# Minibinder variants against a LuxR family regulator

The target is a LuxR family transcriptional regulator from Pseudonocardiaceae.

Target sequence: MTATEHYTVVSLGALAAELLEQARTQHARRTARTVVSSTSMRATVIALAEGAQLAEHDAPAAATVHVLTGRVRLHTEDREWMLEGGELVQVPPQRHGLDALTDATVLLTVALR

Starting binder: SRANRRALRALRAYLRRPSRRARRAAWRALRRLSPEARRHLAGVDYDDDEDEDPEDAANKLYIIFAVLQVLYGPDQ

A model of the two together, with the target as the first chain:
């Protein structure tokens, strides 16, 4: 199938609220939805209910985490960043994890060369 | 499902220590993902390009790993 170009507006506020509701009712207390997928980049909204965690993992990534709502703790072995809604940080190249200090949503964006 | 967890393990192993062998293992595991998992990765159809710059290959697999870890990763 030939690629079709359809660019749609995504309401991140509305999506974040929807995904948090889903996260609160799921066993893992977290969920995700990819909203941009192209040859050059991908953007995914991740919702985490309060207390939910993403365990530390390796990332040779050109990526950012942008907190849409709530508060999260991004951490590596020797460092942490306390982030609130409206704040953005580049994902560190080391093993890192993410803790939801409140109900939280983040936008993960990955550059694909 | 066991296939989804196997894919998550293969991806984690690849990201920890990249190699051609680990990359092939990750892509083999990804072909067995459940329909549900593939739906969450809709619009992502990255091909395994063996000649691709290792950094680009890792970035392609990192986003897939991130989604699967959110959905199927172990509870903390």
């Amino acid at each position: 199938m030939t690629a079709t170009e359809h660019y749609t507006v995504v309401s991140l506020g509305a999506l974040a609220a929807e995904l948090l509701e889903q996260a609160r009712t799921q066993h893992a207390r977290r969920t995700a939805r990819t909203v941009v997928s192209s040859t050059s980049m991908r953007a995914t909204v991740i919702a985490l209910a309060e207390g939910a965690q993403l365990a530390e993992h390796d990332a040779p990534a050109a990526a950012t985490v942008h907190v849409l709502t709530g508060r999260v703790r991004l951490h590596t072995e020797d460092r942490e960043w306390m982030l609130e809604g409206g704040e953005l940080v580049q994902v560190p190249p080391q093993r890192h994890g993410l803790d939801a200090l409140t109900d939280a949503t983040v936008l993960l964006t990955v550059a694909l060369r | 499902s066991r296939a989804n967890r196997r894919a998550l393990r293969a991806l984690r192993a690849y990201l920890r220590r990249p190699s051609r062998r680990a990359r092939r293992a990750a892509w083999r595991a990804l072909r067995r993902l459940s329909p549900e998992a593939r739906r969450h990765l809709a619009g992502v159809d990255y091909d395994d390009d063996e000649d691709e710059d290792p950094e680009d290959a890792a970035n392609k697999l990192y986003i897939i790993f991130a989604v699967l870890q959110v959905l199927y990763g172990p509870d903390q």

All complexes here are modeled, so the structures and binding outcomes are predictions, not measurements.

## Helix 4 and its surroundings

Asn59Met, in binder helix 4, is expected to reduce affinity relative to the starting design. The asparagine lies loosely beside target Pro60 to Ala62 and Val110 to Leu112. Methionine is longer and lacks the polar amide, but the model cannot place this mutant reliably, so the cause is uncertain.

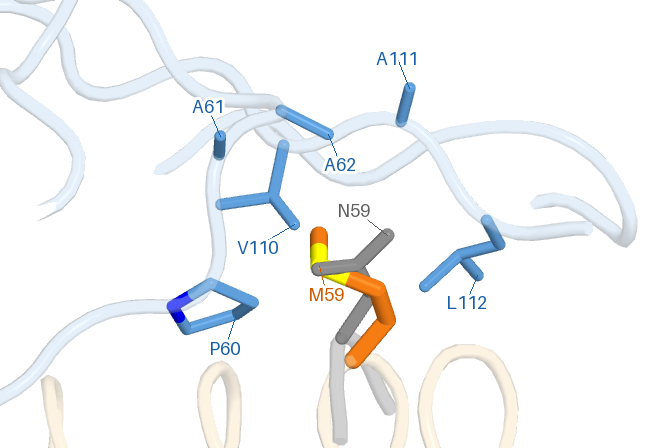
Asn59Met, with the old side chain in gray, the new in orange, and target Pro60 to Ala62 and Val110 to Leu112 in blue. Here and below, any dashes link polar atoms that lie close in one sampled model; some don't hold up in repeat predictions, and the text doesn't count them.

Asp56Ala is predicted to be helpful and becomes the best design so far. This helix 4 position gives up a salt bridge to target Arg113, and binder Tyr46 leaves target Leu112. In exchange, binder Asn59 settles against that leucine, binder Tyr62 meets target His57, and binder Arg12 hydrogen-bonds to the backbone of target Glu56. Better seating elsewhere may outweigh the lost charge pair.

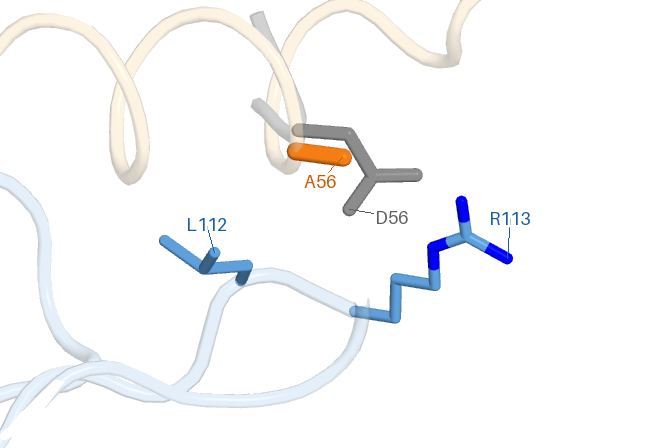
Asp56Ala beside target Leu112 and Arg113.

Val70Ile is less likely to bind, by the model, than the best design so far. Both helix 4 residues touch target Arg30, Thr31, Ala32, Ile46 and Leu54, with a backbone hydrogen bond to Arg30. Farther away, binder Arg12 loses its bond to target Glu56. Valine may already fill this largely hydrophobic site, so that an extra carbon shifts the binder.

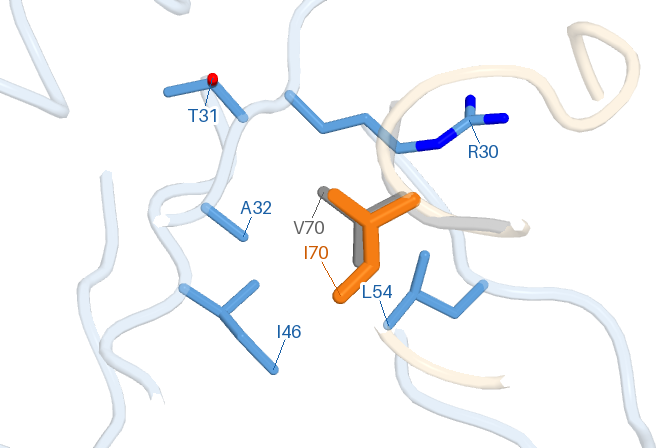
Val70Ile among target Arg30, Thr31, Ala32, Ile46 and Leu54.

For Asn59Asp, the predicted effect is strongly negative. Asparagine touches target Pro60 and Leu112 and hydrogen-bonds to the Ala111 backbone. Aspartate keeps the leucine contact but bonds to the backbone of target Arg113 instead. Binder Tyr62 loses its contact with target Ala59 and its hydrogen bond to target His96, and binder Arg12 releases target Glu56. Aspartate cannot donate a hydrogen bond as the amide can, and its switch of partner may unsettle the helix.

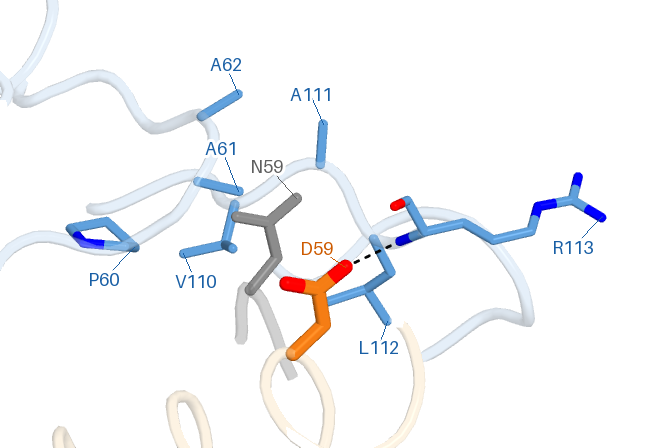
Asn59Asp with target Pro60, Ala111, Leu112 and Arg113.

## Helix 1 and the C-terminal loop

Arg12His, in binder helix 1, is predicted to be harmful. Arginine reaches the backbone of target Glu56, whereas the shorter histidine only grazes target Asp58 and Arg95. New contacts appear elsewhere, including hydrogen bonds from binder His40 to target Ala32 and from binder Tyr62 to target His57, but they apparently do not compensate.

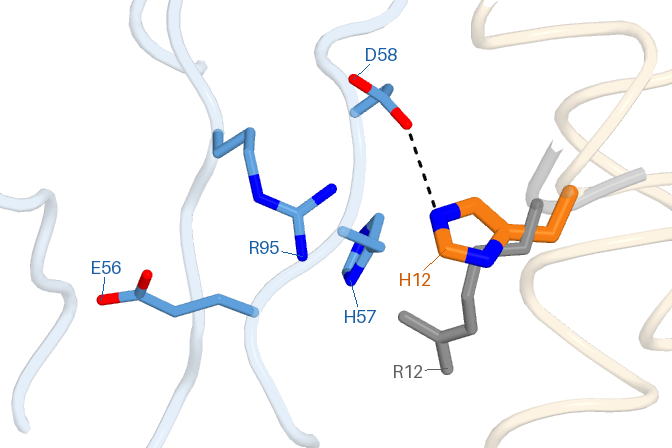
Arg12His near target Glu56, Asp58 and Arg95.

Gly73Trp is expected to reduce affinity. The backbone at this loop position still bonds to target Arg30, but binder Pro74 loses its own bond to that arginine, and binder Asp75 loses its bond to target His27. Glycine's flexibility may permit a loop shape that bulky tryptophan disfavors.

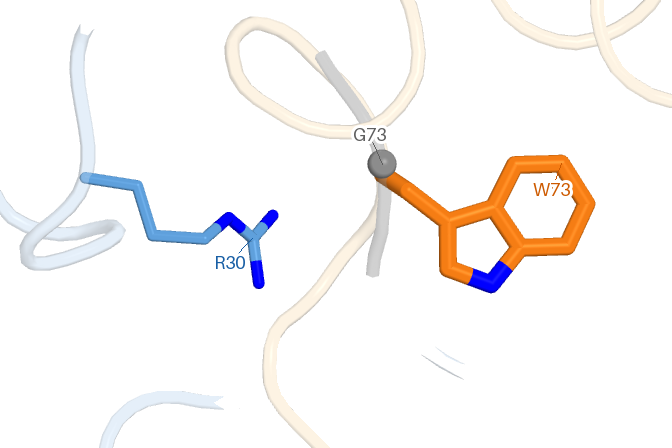
Gly73Trp next to target Arg30.

## The binding face of helix 4

The predicted effect of Phe65Leu is negative. Both side chains rest against target His57, so the contacts alone do not explain the difference. A flat aromatic ring may simply match histidine better than a branched chain does.

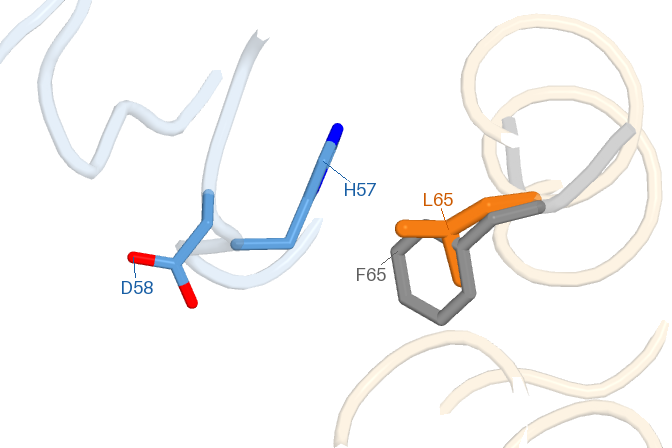
Phe65Leu beside target His57 and Asp58.

Val67Asn is predicted to be damaging. Valine's nonpolar contact with target Thr44 becomes a hydrogen bond, and binder His40 comes against target Ala32. The new bond may not repay the cost of stripping water from an amide at this strand surface.

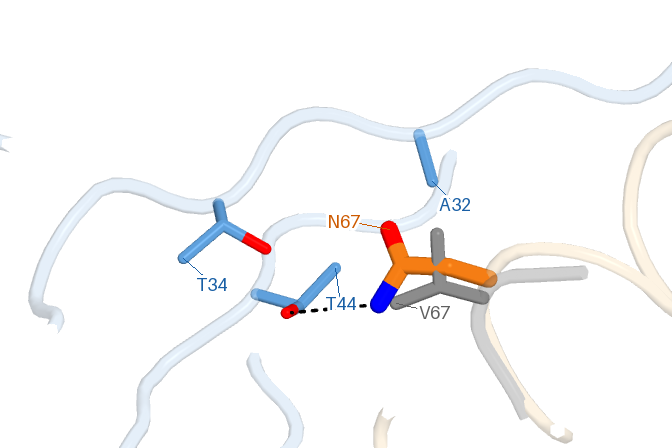
Val67Asn with target Ala32, Thr34 and Thr44.

With Tyr62Ala, the design is far less likely to bind, by the model. Tyrosine nestles among target His57, Ala59, Pro60, His96 and Val110 and hydrogen-bonds to His96. Alanine removes both ring and hydroxyl, and the mutant has no dependable modeled placement, which suggests that the tyrosine anchors the helix.

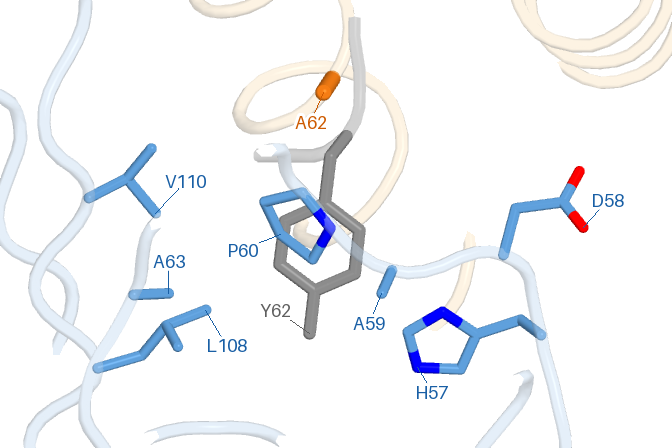
Tyr62Ala among target His57, Ala59, Pro60 and Val110.

Ile63Ala is expected to enhance affinity greatly, making Asp56Ala+Ile63Ala the best design so far. Isoleucine contacts target Arg42, Leu108 and Val110, and alanine keeps all but Leu108. Binder Tyr62 also loses contact with target His57 in this model. These losses do not explain the gain. Possibly isoleucine crowds the target's strands, while small, helix-favoring alanine lets the helix lie comfortably.

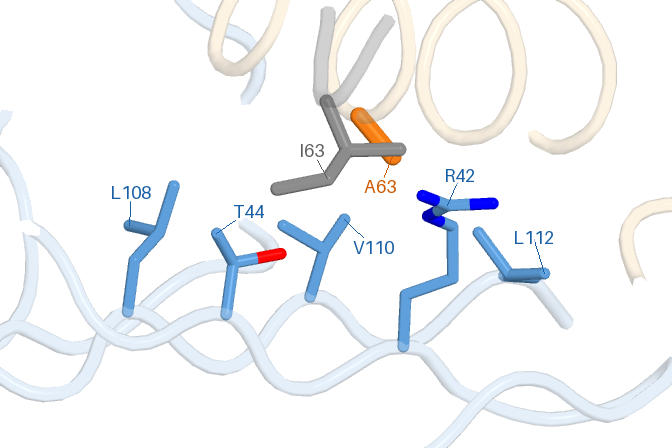
Ile63Ala facing target Arg42, Leu108 and Val110.

Val70Gln is predicted to be very harmful. Glutamine stays among target Thr31, Ala32, Ile46 and Leu54 and keeps the backbone bond to Arg30, but no longer lies snugly against that arginine. Binder Gln69 also loses its hydrogen bond to target His57. As with isoleucine, extra size seems unwelcome, and burying a polar group probably adds to the cost.

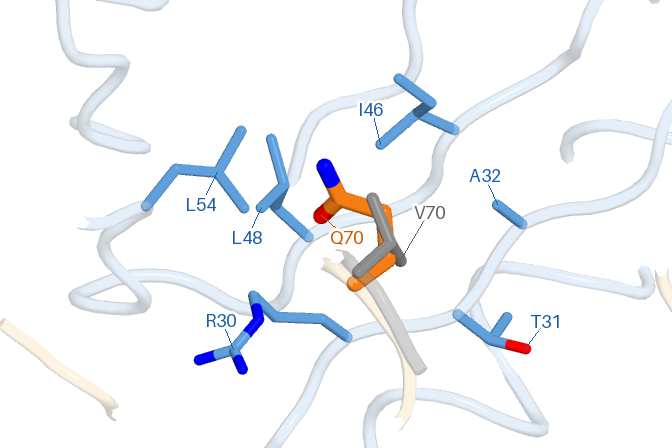
Val70Gln surrounded by target Arg30, Thr31, Ala32, Ile46 and Leu54.

## The loop at binder position 42

Ala42Pro is predicted to be advantageous and joins Asp56Ala+Ile63Ala in the best design so far. Alanine only skims target Ser37. Proline rests on target Thr34, and its backbone hydrogen-bonds to target Ser37 and Arg42, while binder Val67 settles against target Thr44. The rigid ring may hold the loop in a shape that suits these strands.

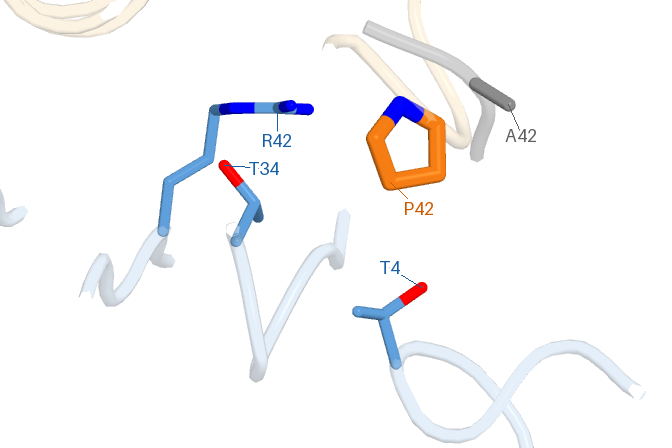
Ala42Pro near target Thr34 and Arg42.

## Along helix 4 and out to the tail

Tyr62Val is expected to reduce affinity sharply. Of the tyrosine's partners, valine keeps only target Pro60, and binder Gln69 loses its backbone bond to target Arg30. New contacts from binder His40 and Leu71 to target Ala32 and Thr31 do not make up the difference. Valine is hydrophobic but seems too short to span the site.

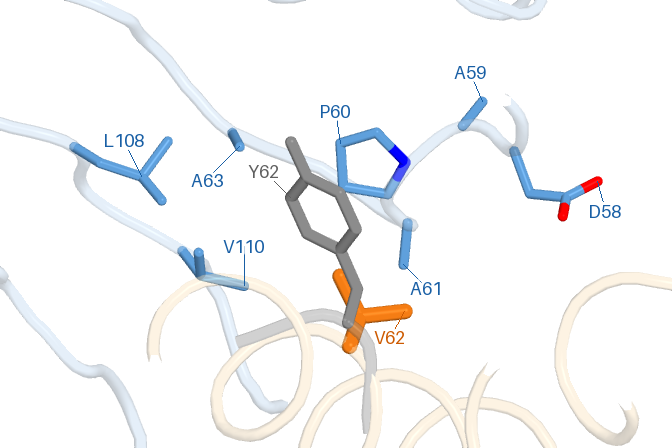
Tyr62Val with target Ala59, Pro60 and Val110.

Asn59Asp, now made on Ala42Pro+Asp56Ala+Ile63Ala, is predicted to be harmless but no better, and is not kept. Hydrogen bonds to the backbone of target Ala111 and Leu112 give way to a backbone bond and a salt bridge with target Arg113. Binder Glu55 also pairs with that arginine and binder Leu15 meets target Pro60, though binder Gln69 loses its bond to target Ala55. This time binder Tyr62 keeps its contacts. That and the new charge pairs may explain why the same change fares differently in this background.

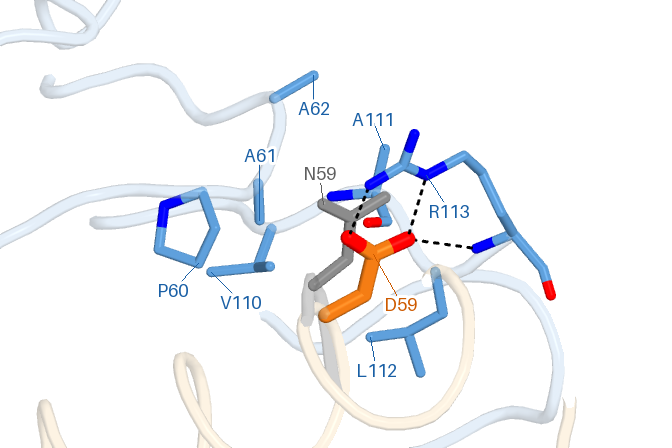
Asn59Asp alongside target Ala61, Ala111, Leu112 and Arg113.

For Val67Thr, the predicted effect is neutral, and valine stays. Valine sits against target Thr44, while threonine only brushes it and target Thr34. Binder Leu71 gains contact with target Thr31. Unlike asparagine, threonine preserves valine's compact branched shape, which may be what matters here.

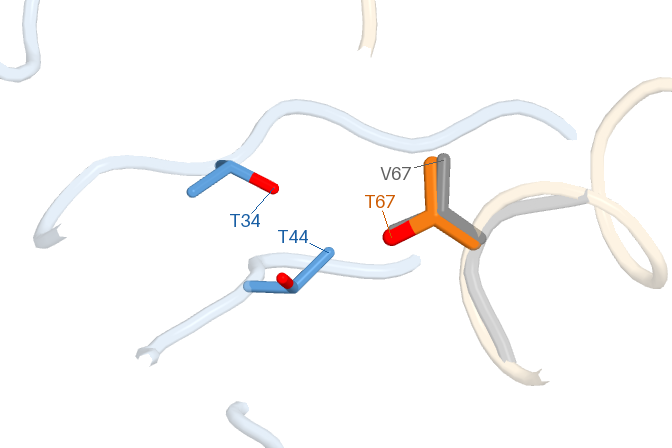
Val67Thr beside target Thr34 and Thr44.

Tyr62Ser is predicted to be severely damaging. Serine retains only the contact with target Pro60, and its hydroxyl does not replace tyrosine's bond to target His96. Binder Gln69 loses bonds to target Arg30 and Ala55, and binder Pro42 loses its bond to target Arg42, although binder His40 and Gly43 form new ones along the target's strand. A hydroxyl seems of little use without the ring that positions it.

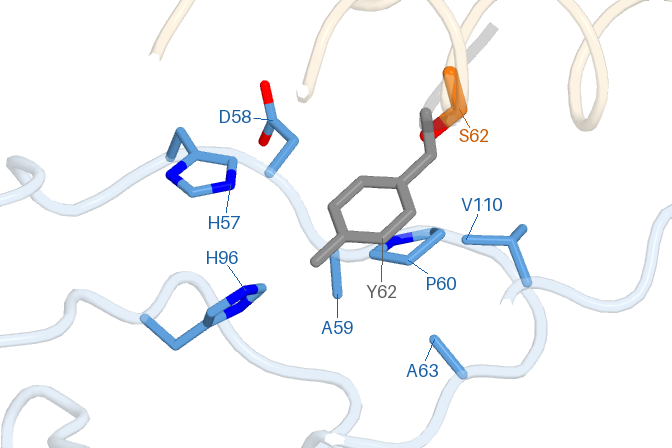
Tyr62Ser among target His57, Pro60, His96 and Val110.

Gln76Asp is predicted to be tolerated, with no clear gain, and is not carried forward. The binder's terminal glutamine leans on target Gln53, which aspartate hardly reaches, while binder Asp75 gains a salt bridge to target Arg30. These effects may cancel, or the chain end may contribute little.

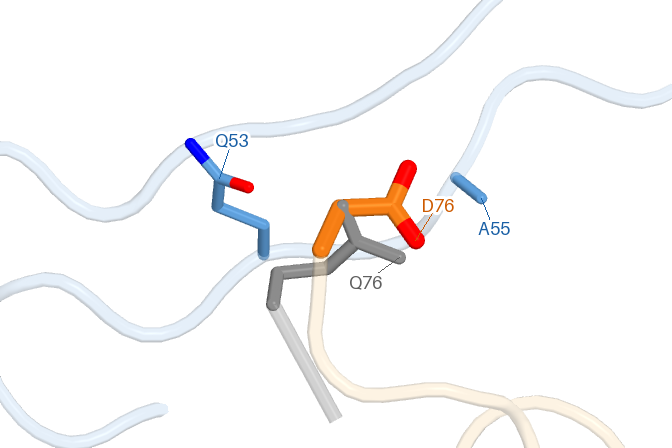
Gln76Asp near target Gln53 and Ala55.

Ala56Gly is about as likely to bind, by the model, so alanine remains. Alanine makes only glancing contact with target Leu112 and Arg113, and glycine with Leu112 alone. Binder Tyr62 adds a contact with target Ala63. The tie suggests that the earlier gain here comes from removing aspartate more than from alanine's methyl group.

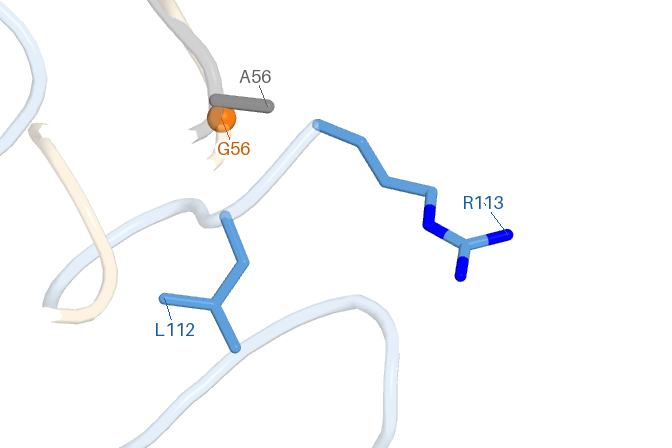
Ala56Gly next to target Leu112 and Arg113.

The predicted effect of Tyr62Leu is strongly negative. Leucine offers hydrophobic bulk but lacks tyrosine's flat ring and the hydroxyl that can bond to target His96. The model gives no trustworthy arrangement for this mutant, so its contacts are unknown, but the outcome agrees with those for alanine, valine and serine.

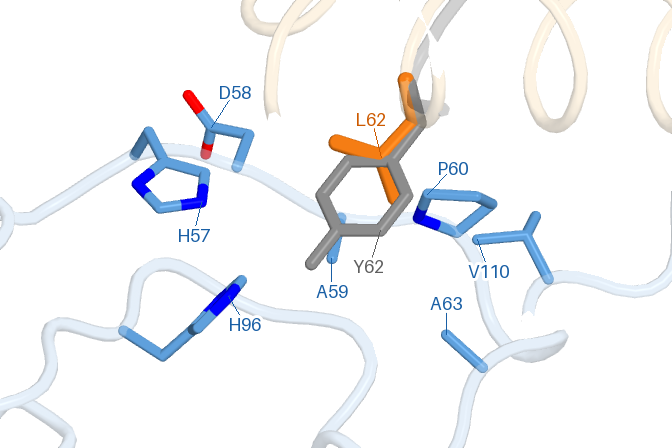
Tyr62Leu laid onto the earlier design's pose, with target His57, Ala59, Pro60, His96 and Val110.

## The whole interface

The best design overall is Ala42Pro+Asp56Ala+Ile63Ala, which by the model is far more likely to bind than the starting design.

Final binder: SRANRRALRALRAYLRRPSRRARRAAWRALRRLSPEARRHLPGVDYDDDEDEDPEAAANKLYAIFAVLQVLYGPDQ

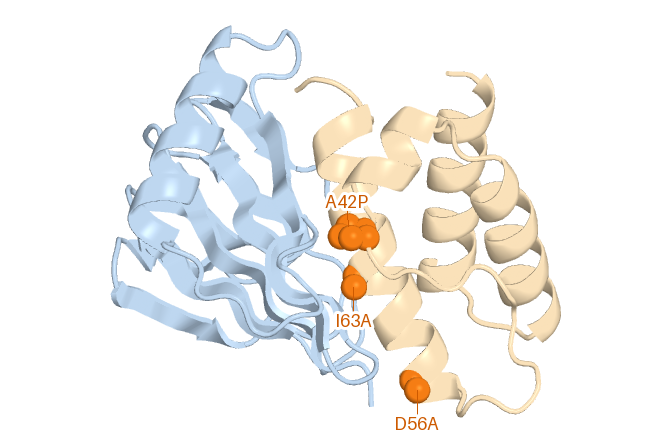
The final complex, with the target in pale blue, the binder in pale orange, and the side chains of Ala42Pro+Asp56Ala+Ile63Ala as orange spheres.

The predictions favor a binder that holds this target mainly through helix 4. Binder Tyr62 appears to be the anchor, setting its ring among target His57, Ala59, Pro60 and Val110 and hydrogen-bonding to His96. Binder Val70 supplies a compact hydrophobic group beside target Ile46 and Leu54. Along the same helix, the model prefers aromatic phenylalanine at 65, a small branched residue at 67, alanine over isoleucine at 63, and alanine or glycine at 56. Asparagine is the safest choice at 59, where tolerance of aspartate depends on the rest of the design.

Outside that helix, the predictions favor binder Arg12 for its reach to the target backbone, Pro42 in the loop beside the target's strands, and Gly73 where the backbone passes target Arg30. Binder position 76 accepts either glutamine or aspartate.

The model argues against replacing binder Tyr62, enlarging Val70, putting methionine at 59 or asparagine at 67, and adding bulk at 73. It also disfavors aspartate at 56 despite its salt bridge, which suggests that the overall fit of helix 4 matters more to this target than an extra polar contact.